The target was RacP, a protein from Actinomycetes, and the sequence used may represent one domain of it. Its binding site combined helices carrying aliphatic, polar and basic side chains with aromatic residues on strands and a positively charged loop.

Target sequence: MGRCVPAHVHAEAILSALLEARPAGLTVLQLMTATERTRAQVHTGLAHLRQVSAAKGLAPVTWDKRWGYRMLDDAPEVWTGYERVFFESVHHRVANFIAGILLPHQKKKPDDPYIRTVMAQMGAIESTLHLLANLE

Starting nanobody (VHH) sequence: EVQLVESGGGVVQPGRSLRLSCAASGFTISDYIMHWVRQAPGKGLEWIGNINYKGETNYNPSLKSLVTISRDDSTNTLYLQMNSLRAEDTAIYYCAREDDGPDGNIYWGKGTLVTVSS

Predicted complex (target, then binder):
Amino acid sequence: MGRCVPAHVHAEAILSALLEARPAGLTVLQLMTATERTRAQVHTGLAHLRQVSAAKGLAPVTWDKRWGYRMLDDAPEVWTGYERVFFESVHHRVANFIAGILLPHQKKKPDDPYIRTVMAQMGAIESTLHLLANLE
Amino acid sequence: EVQLVESGGGVVQPGRSLRLSCAASGFTISDYIMHWVRQAPGKGLEWIGNINYKGETNYNPSLKSLVTISRDDSTNTLYLQMNSLRAEDTAIYYCAREDDGPDGNIYWGKGTLVTVSS
């Protein structure tokens, strides 16, 4: 039966299961059976996972369509690859939104303070993401 | 319509082997992670194993030496081979399709009952 428990309790059970499974990953269905939780409870725990794992100093948890959720090995030099993929993905989305939506808006209303502010802020975000994706 | 229909269950003697089938329709089984799960009377769900889109299998460590999962892409059918059956293997056996992503669903078959009895 489903019970109303705090989200961090679900996250702790999920982290325990992922730690035991390492280096293998677990899908949502595997997490449901291993922790005796519903799909909704597993997703609640996953949403709070980073808060609990960071507080405990554990390695990051990633998702892979092949194996599900996996806690990485304690090798931070490899983690930068995952971080770069995230920065590249977000940079691409921001750049596309600027080019496809914001620039046409600015061309229609070049003197509008709203679009001037949005362009300045989104441009700064794009530049920051580009820098982060290319750090050595 | 996504459908999963398990078959091959029944009454078997201890020590025998049994192969269960899961006929899938409405999707191609090689595009998804497919699972076998069982539920013994009065117990929770127990994950048996899965097979991913590349054909790679993973098993519950407690069952690994006793079970084999395979699929036949030409018939869109998932299989579970079980060996050396014991009374504790009595359960309803389900196949399941797991979608990926945060909004993905789990689609369950109707189940097939396996009773291991002398």
């Amino acid at each position: 039966m489903g019970r109303c428990v705090p989200a961090h309790v679900h996250a702790e059970a999920i982290l325990s299961a992922l730690l035991e499974a390492r280096p293998a990953g677990l899908t949502v269905l595997q997490l449901m059976t291993a922790t005796e939780r519903t799909r909704a409870q597993v997703h609640t725990g996953l949403a709070h996972l980073r808060q609990v794992s960071a507080a405990k100093g554990l390695a990051p948890v990633t998702w892979d369509k092949r194996w599900g959720y996996r806690m990485l090995d304690d090798a931070p030099e490899v983690w930068t690859g995952y971080e770069r993929v995230f920065f590249e993905s977000v940079h691409h989305r921001v750049a596309n939104f600027i080019a496809g939506i914001l620039l046409p808006h600015q061309k229609k209303k070049p003197d509008d303070p709203y679009i001037r502010t949005v362009m300045a802020q989104m441009g700064a975000i794009e530049s920051t993401l580009h820098l982060l994706a290319n750090l050595e | 319509e996504v459908q999963l229909v398990e078959s091959g269950g029944g009454v078997v003697q201890p020590g025998r082997s049994l192969r269960l089938s899961c006929a899938a329709s409405g999707f191609t089984i090689s595009d998804y992670i497919m699972h076998w799960v069982r539920q013994a009377p009065g117990k929770g769900l127990e994950w048996i194993g899965n097979i991913n889109y590349k054909g790679e299998t993973n098993y519950n460590p407690s069952l690994k030496s006793l079970v084999t999962i395979s699929r036949d892409d030409s018939t869109n059918t998932l299989y579970l081979q079980m060996n050396s059956l014991r009374a504790e293997d009595t359960a309803i056996y389900y196949c399941a399709r797991e979608d990926d992503g945060p909004d993905g669903n789990i689609y369950w078959g109707k189940g097939t009952l396996v009773t291991v009895s002398s």

All structures and binding outcomes here were computed, not measured. Residues are numbered sequentially along each chain, without an antibody numbering scheme.

In the starting design, the binder's Glu98 in CDR3 hydrogen-bonded to target Thr27, Val28 and Leu29, while its His35, Ile106 and Trp108 gathered around that leucine. Binder Trp47 lay against target Gln30 and Thr33, and binder Tyr53 against target Lys65 and Arg66. Each step modified the parent sequence, meaning the best design up to that point.

## Step 1: position 102

Tyrosine in place of Pro102 was worth a look, because it severely impaired predicted binding. This CDR3 proline had only grazed target His43, yet the variant could not be placed reliably on RacP. So light a contact did not explain the loss, although proline's rigid ring may have helped shape the loop.

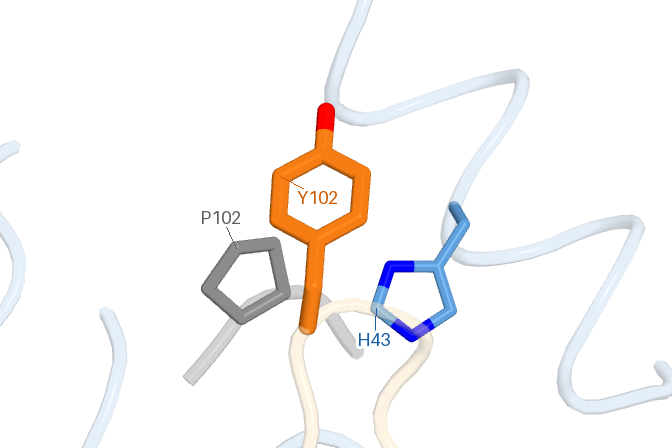
Tyrosine (orange) in place of Pro102 (gray), overlaid on the parent's pose, with target His43 (blue). Here and below, any dashes link polar atoms that lie close in one sampled model; the description keeps to bonds found in a majority of the models.

## Step 2: position 96

With glycine in place of Ala96, the modelled interaction lost much of its strength against the parent sequence. The alanine, at the base of CDR3, had scarcely reached target Leu29, but the variant had no dependable binding geometry. Glycine's flexibility may have loosened the loop's footing.

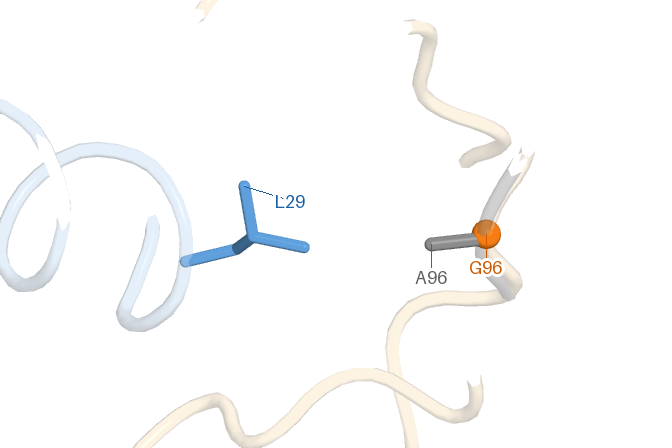
Glycine in place of Ala96, overlaid on the parent's pose, with target Leu29.

## Step 3: position 105

The variant with glutamate in place of Asn105 was predicted to perform on par with the parent sequence, which was kept. Both side chains at this CDR3 position only brushed target Arg39. Glutamate can form a salt bridge with arginine, but none appeared here.

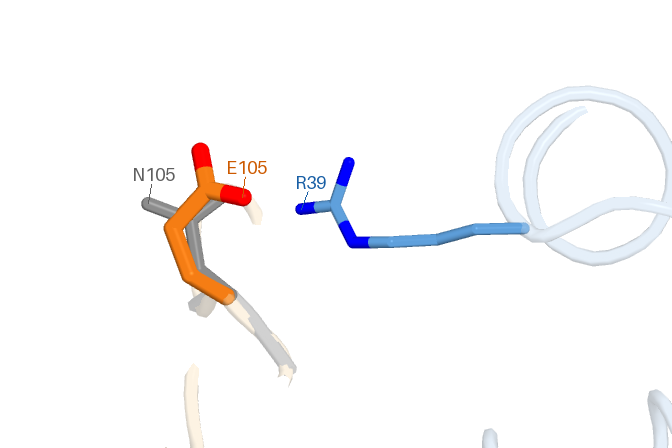
Glutamate in place of Asn105, with target Arg39.

## Step 4: positions 56 and 98

Computationally, the binder carrying valine in place of Glu56 and methionine in place of Glu98 bound far less favorably than the parent sequence. No convincing complex emerged. Glu56 in CDR2 had hardly met target Arg66, whereas Glu98 had hydrogen-bonded to target Thr27 and the backbone of Val28 and Leu29. Methionine cannot reproduce a carboxylate's bonds, making it the likelier cause, though the substitutions were not separated.

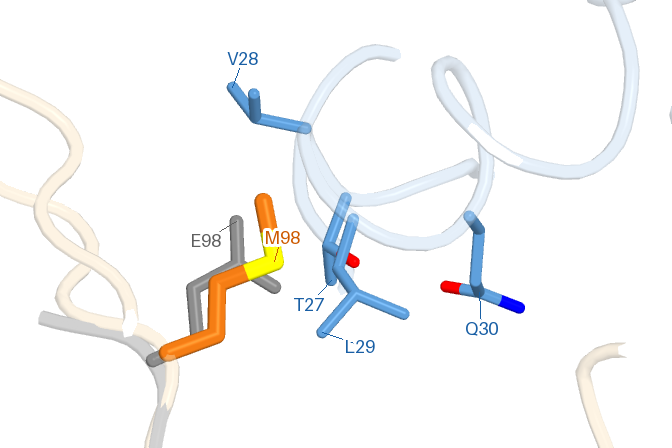
Methionine in place of Glu98, overlaid on the parent's pose, with target Thr27, Val28, Leu29 and Gln30.

## Step 5: positions 53 and 106

With glycine in place of Tyr53 and methionine in place of Ile106, binding was expected to be much weaker than the parent sequence's. The CDR2 tyrosine had rested against target Lys65 and Arg66, and the CDR3 isoleucine against target Leu29. The variant's placement was uncertain, which could reflect the missing ring, the exchange of a branched side chain for a flexible one, or both.

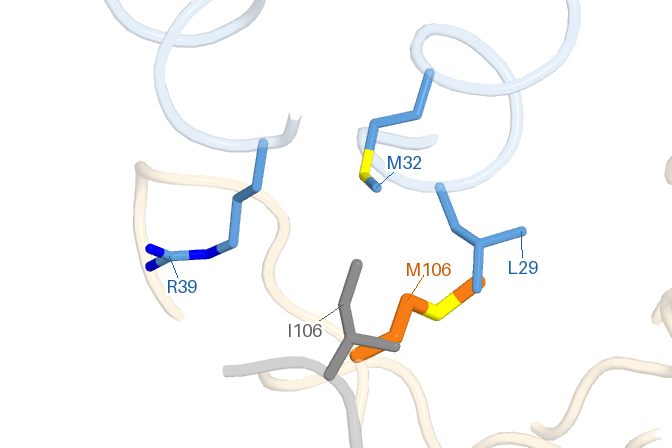
Methionine in place of Ile106, overlaid on the parent's pose, with target Leu29, Met32 and Arg39.

## Step 6: positions 98 and 105

Predicted affinity with isoleucine in place of Glu98 and serine in place of Asn105 stood far below that of the parent sequence. No reliable binding mode was found. Isoleucine's side chain cannot make the glutamate's hydrogen bonds, while Asn105 had only skimmed target Arg39 and had already tolerated one replacement. Suspicion therefore fell mainly on position 98.

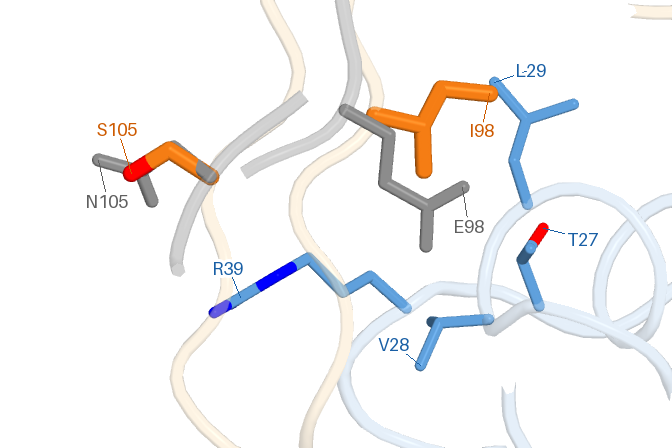
Isoleucine in place of Glu98 and serine in place of Asn105, overlaid on the parent's pose, with target Thr27, Val28, Leu29 and Arg39.

## Step 7: position 52

Tyrosine in place of Asn52 was worth a look, because it added bulk to CDR2 yet hardly moved predicted binding. The asparagine had grazed target Arg66, and the tyrosine also reached target Thr27, Gln30, Lys65 and Trp67, all faintly. Wider reach without a firm interaction apparently added little, and the parent sequence stayed unchanged.

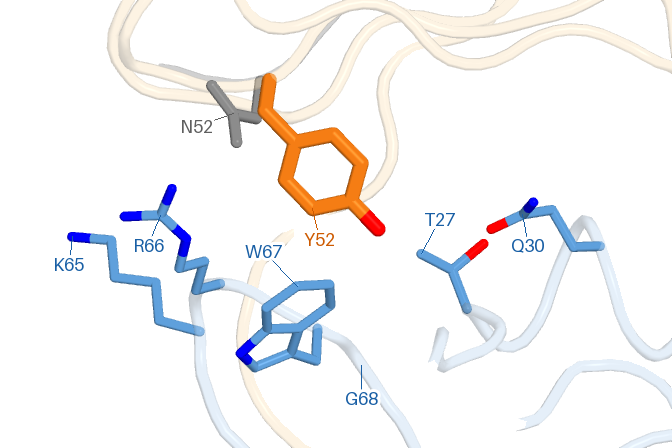
Tyrosine in place of Asn52, with target Thr27, Gln30, Lys65, Arg66 and Trp67.

## Step 8: positions 100 and 103

With proline in place of Asp100 and glutamate in place of Asp103, the modelled interaction gained strength over the parent sequence. Asp100 had packed against target Trp63, which the proline only brushed. Position 103, however, went from a marginal contact with target Arg39 to a backbone hydrogen bond. That bond or a stiffer CDR3 may have helped, but neither substitution was tested alone. Both were carried forward.

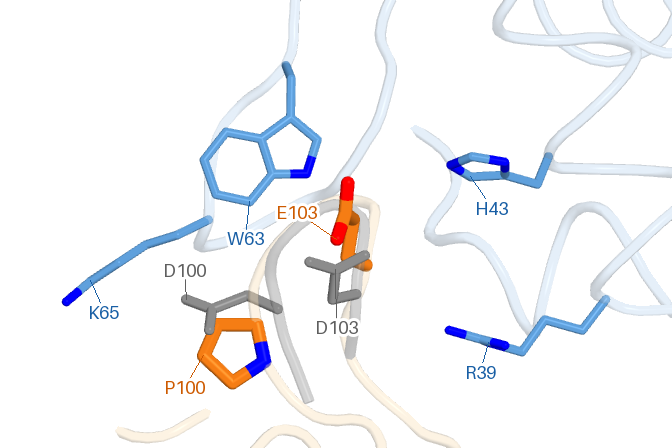
Proline in place of Asp100 and glutamate in place of Asp103, with target Arg39, His43, Trp63 and Lys65.

## Step 9: position 104

The variant with tryptophan in place of Gly104 was predicted to perform far worse than the parent sequence. This CDR3 glycine had made a backbone hydrogen bond to target Arg39, and the variant found no well-defined position on RacP. Such a close approach probably left no room for an indole ring, or needed a backbone shape that glycine adopts most easily.

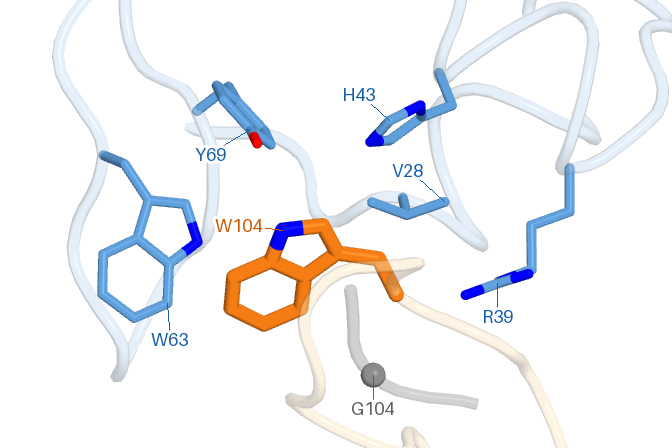
Tryptophan in place of Gly104, overlaid on the parent's pose, with target Val28, Arg39, His43, Trp63 and Tyr69.

## Step 10: position 52

Computationally, the binder carrying arginine in place of Asn52 bound more favorably than the parent sequence and replaced it. Where the asparagine had skimmed target Arg66 and Trp67, the arginine hydrogen-bonded to the backbone of target Lys65 and Arg66. Its long side chain offers several donors for backbone carbonyls, which may explain why it suited even a positively charged loop better than tyrosine had.

In CDR3, backbone hydrogen bonds appeared between Pro102 and target Tyr69 and between Glu103 and target His43, and Asn105 gained a hydrogen bond to target Arg39. In CDR2, Tyr53 and Glu56 lost their packing with target Arg66 and Trp67, respectively. Binder Lys54 no longer sat near target Arg66, possibly easing repulsion.

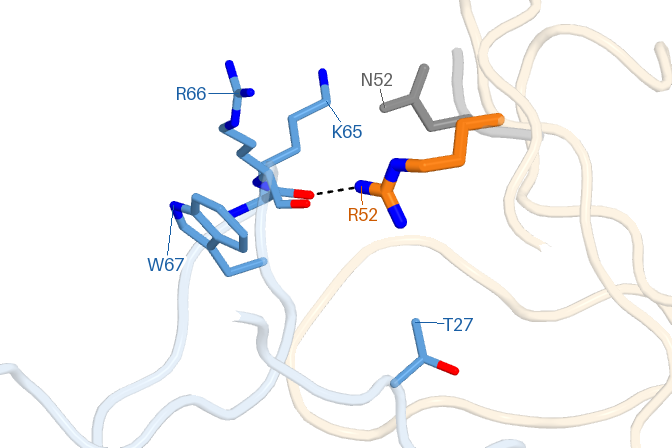
Arginine in place of Asn52, with target Thr27, Lys65, Arg66 and Trp67.

## Step 11: positions 102 and 105

With asparagine in place of Pro102 and glutamine in place of Asn105, binding was expected to be weaker than the parent sequence's. Position 102 still lay against target Trp63 but lost its backbone bond to target Tyr69, and position 105 lost its bond to target Arg39. Binder Arg52 also gave up its bond to target Arg66, and binder Tyr53 its contact with target Lys65. New packing against target Leu29, Met32 and Trp67 apparently did not compensate. Either substitution could have been responsible.

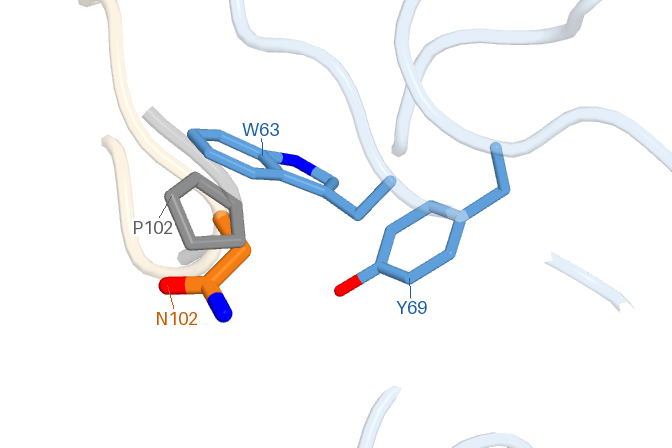
Asparagine in place of Pro102, with target Trp63 and Tyr69.

## Step 12: positions 98 and 101

Predicted affinity with aspartate in place of Glu98 and alanine in place of Gly101 stood far below that of the parent sequence. The complex could not be modelled with confidence. Aspartate kept the charge but may have been too short to reach target Thr27 and the adjoining backbone. Gly101 had only grazed target Trp63, though an effect of alanine on the loop could not be excluded.

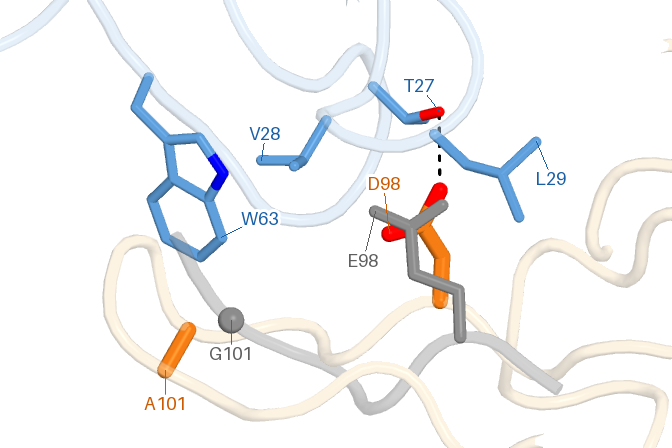
Aspartate in place of Glu98 and alanine in place of Gly101, with target Thr27, Val28, Leu29 and Trp63.

## Step 13: positions 100 and 101

Tyrosine in place of Pro100, together with threonine in place of Gly101, was worth a look, because the pair improved predicted binding. The proline by then had no consistent target contact, whereas the tyrosine lay against target Lys65, and aromatic rings generally suit lysine's long, cationic side chain. Thr101 touched target Trp63 as lightly as glycine had, and binder Ile106 gained packing with target Met32. The credit could not be divided, and both substitutions entered the parent sequence.

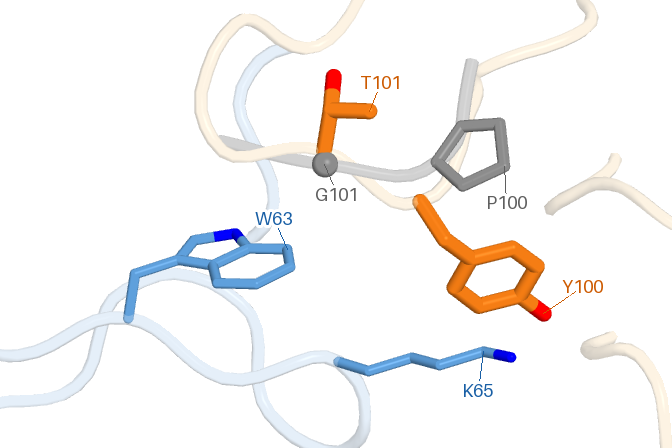
Tyrosine in place of Pro100 and threonine in place of Gly101, with target Trp63 and Lys65.

## Step 14: position 98

With isoleucine in place of Glu98, the modelled interaction lost a great deal of strength against the parent sequence. This time the substitution stood alone, and it was enough to leave no trustworthy pose. The likely reason was the loss of hydrogen bonds to target Thr27 and the backbone of Val28 and Leu29, where exposed amides at the start of a helix would suit a carboxylate.

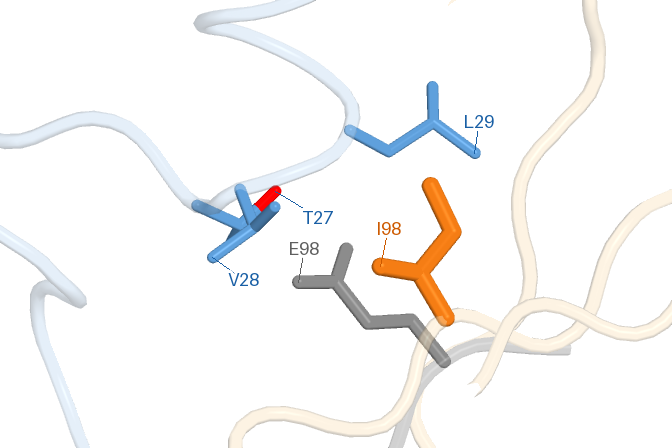
Isoleucine in place of Glu98, overlaid on the parent's pose, with target Thr27, Val28 and Leu29.

## Step 15: positions 100 and 104

The variant with phenylalanine in place of Tyr100 and aspartate in place of Gly104 was predicted to perform far worse than the parent sequence. Its placement was too uncertain to assign contacts. Phenylalanine retained a ring like the one that had met target Lys65, whereas aspartate added a side chain where glycine's backbone had bonded to target Arg39. Given step 9, the aspartate seemed the likelier cause despite its complementary charge, though it was not tested alone.

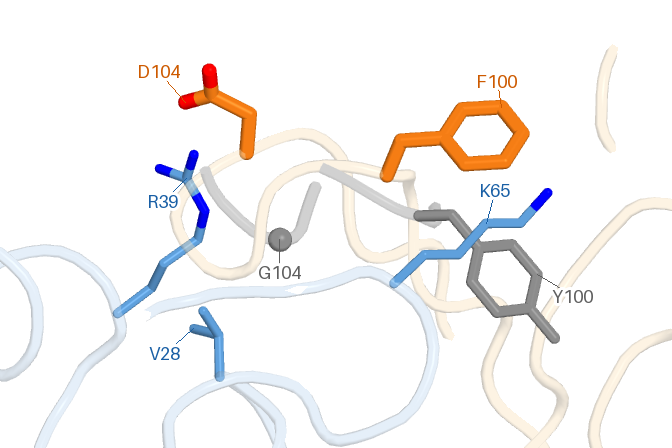
Phenylalanine in place of Tyr100 and aspartate in place of Gly104, overlaid on the parent's pose, with target Val28, Arg39 and Lys65.

## The resulting design

The best design came from step 13 and differed from the start by Arg52, Tyr100, Thr101 and Glu103. It was predicted to bind far better than the starting design, with moderate confidence in the modelled interface.

Final sequence: EVQLVESGGGVVQPGRSLRLSCAASGFTISDYIMHWVRQAPGKGLEWIGNIRYKGETNYNPSLKSLVTISRDDSTNTLYLQMNSLRAEDTAIYYCAREDYTPEGNIYWGKGTLVTVSS

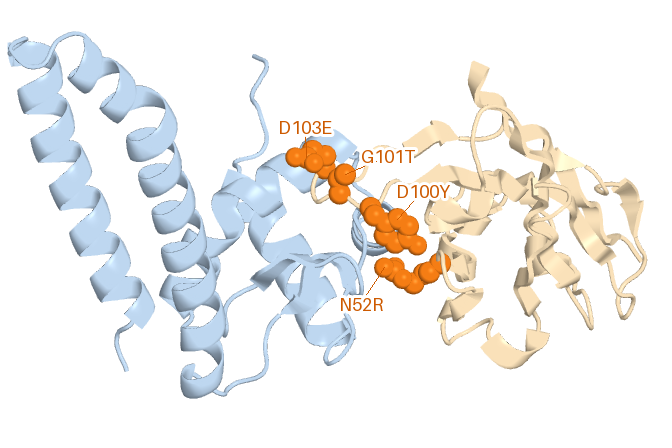
The whole final complex, with the target pale blue, the binder pale orange and the side chains that differ from the start as orange spheres.

## What the predictions favored

The predictions most consistently favored glutamate at binder position 98, bonded to target Thr27 and the neighboring backbone. In CDR2 they favored arginine at 52, reaching the backbone of target Lys65 and Arg66. In the rest of CDR3 they favored proline at 102 against target Trp63 and Tyr69, and glycine at 104, flanked by Glu103 and Asn105, bonding to target Arg39. Tyrosine at 100 and threonine at 101 were supported as a pair. Binder His35, Ile106 and Trp108 around target Leu29, along with binder Trp47 and Tyr53, supplied further packing, though none was tested individually.

The changes to avoid were replacing Glu98, probably even with aspartate, adding a side chain at 104, removing the proline at 102 and putting glycine at 96. A nearby opposite charge or a spread of faint contacts brought no predicted gain by itself.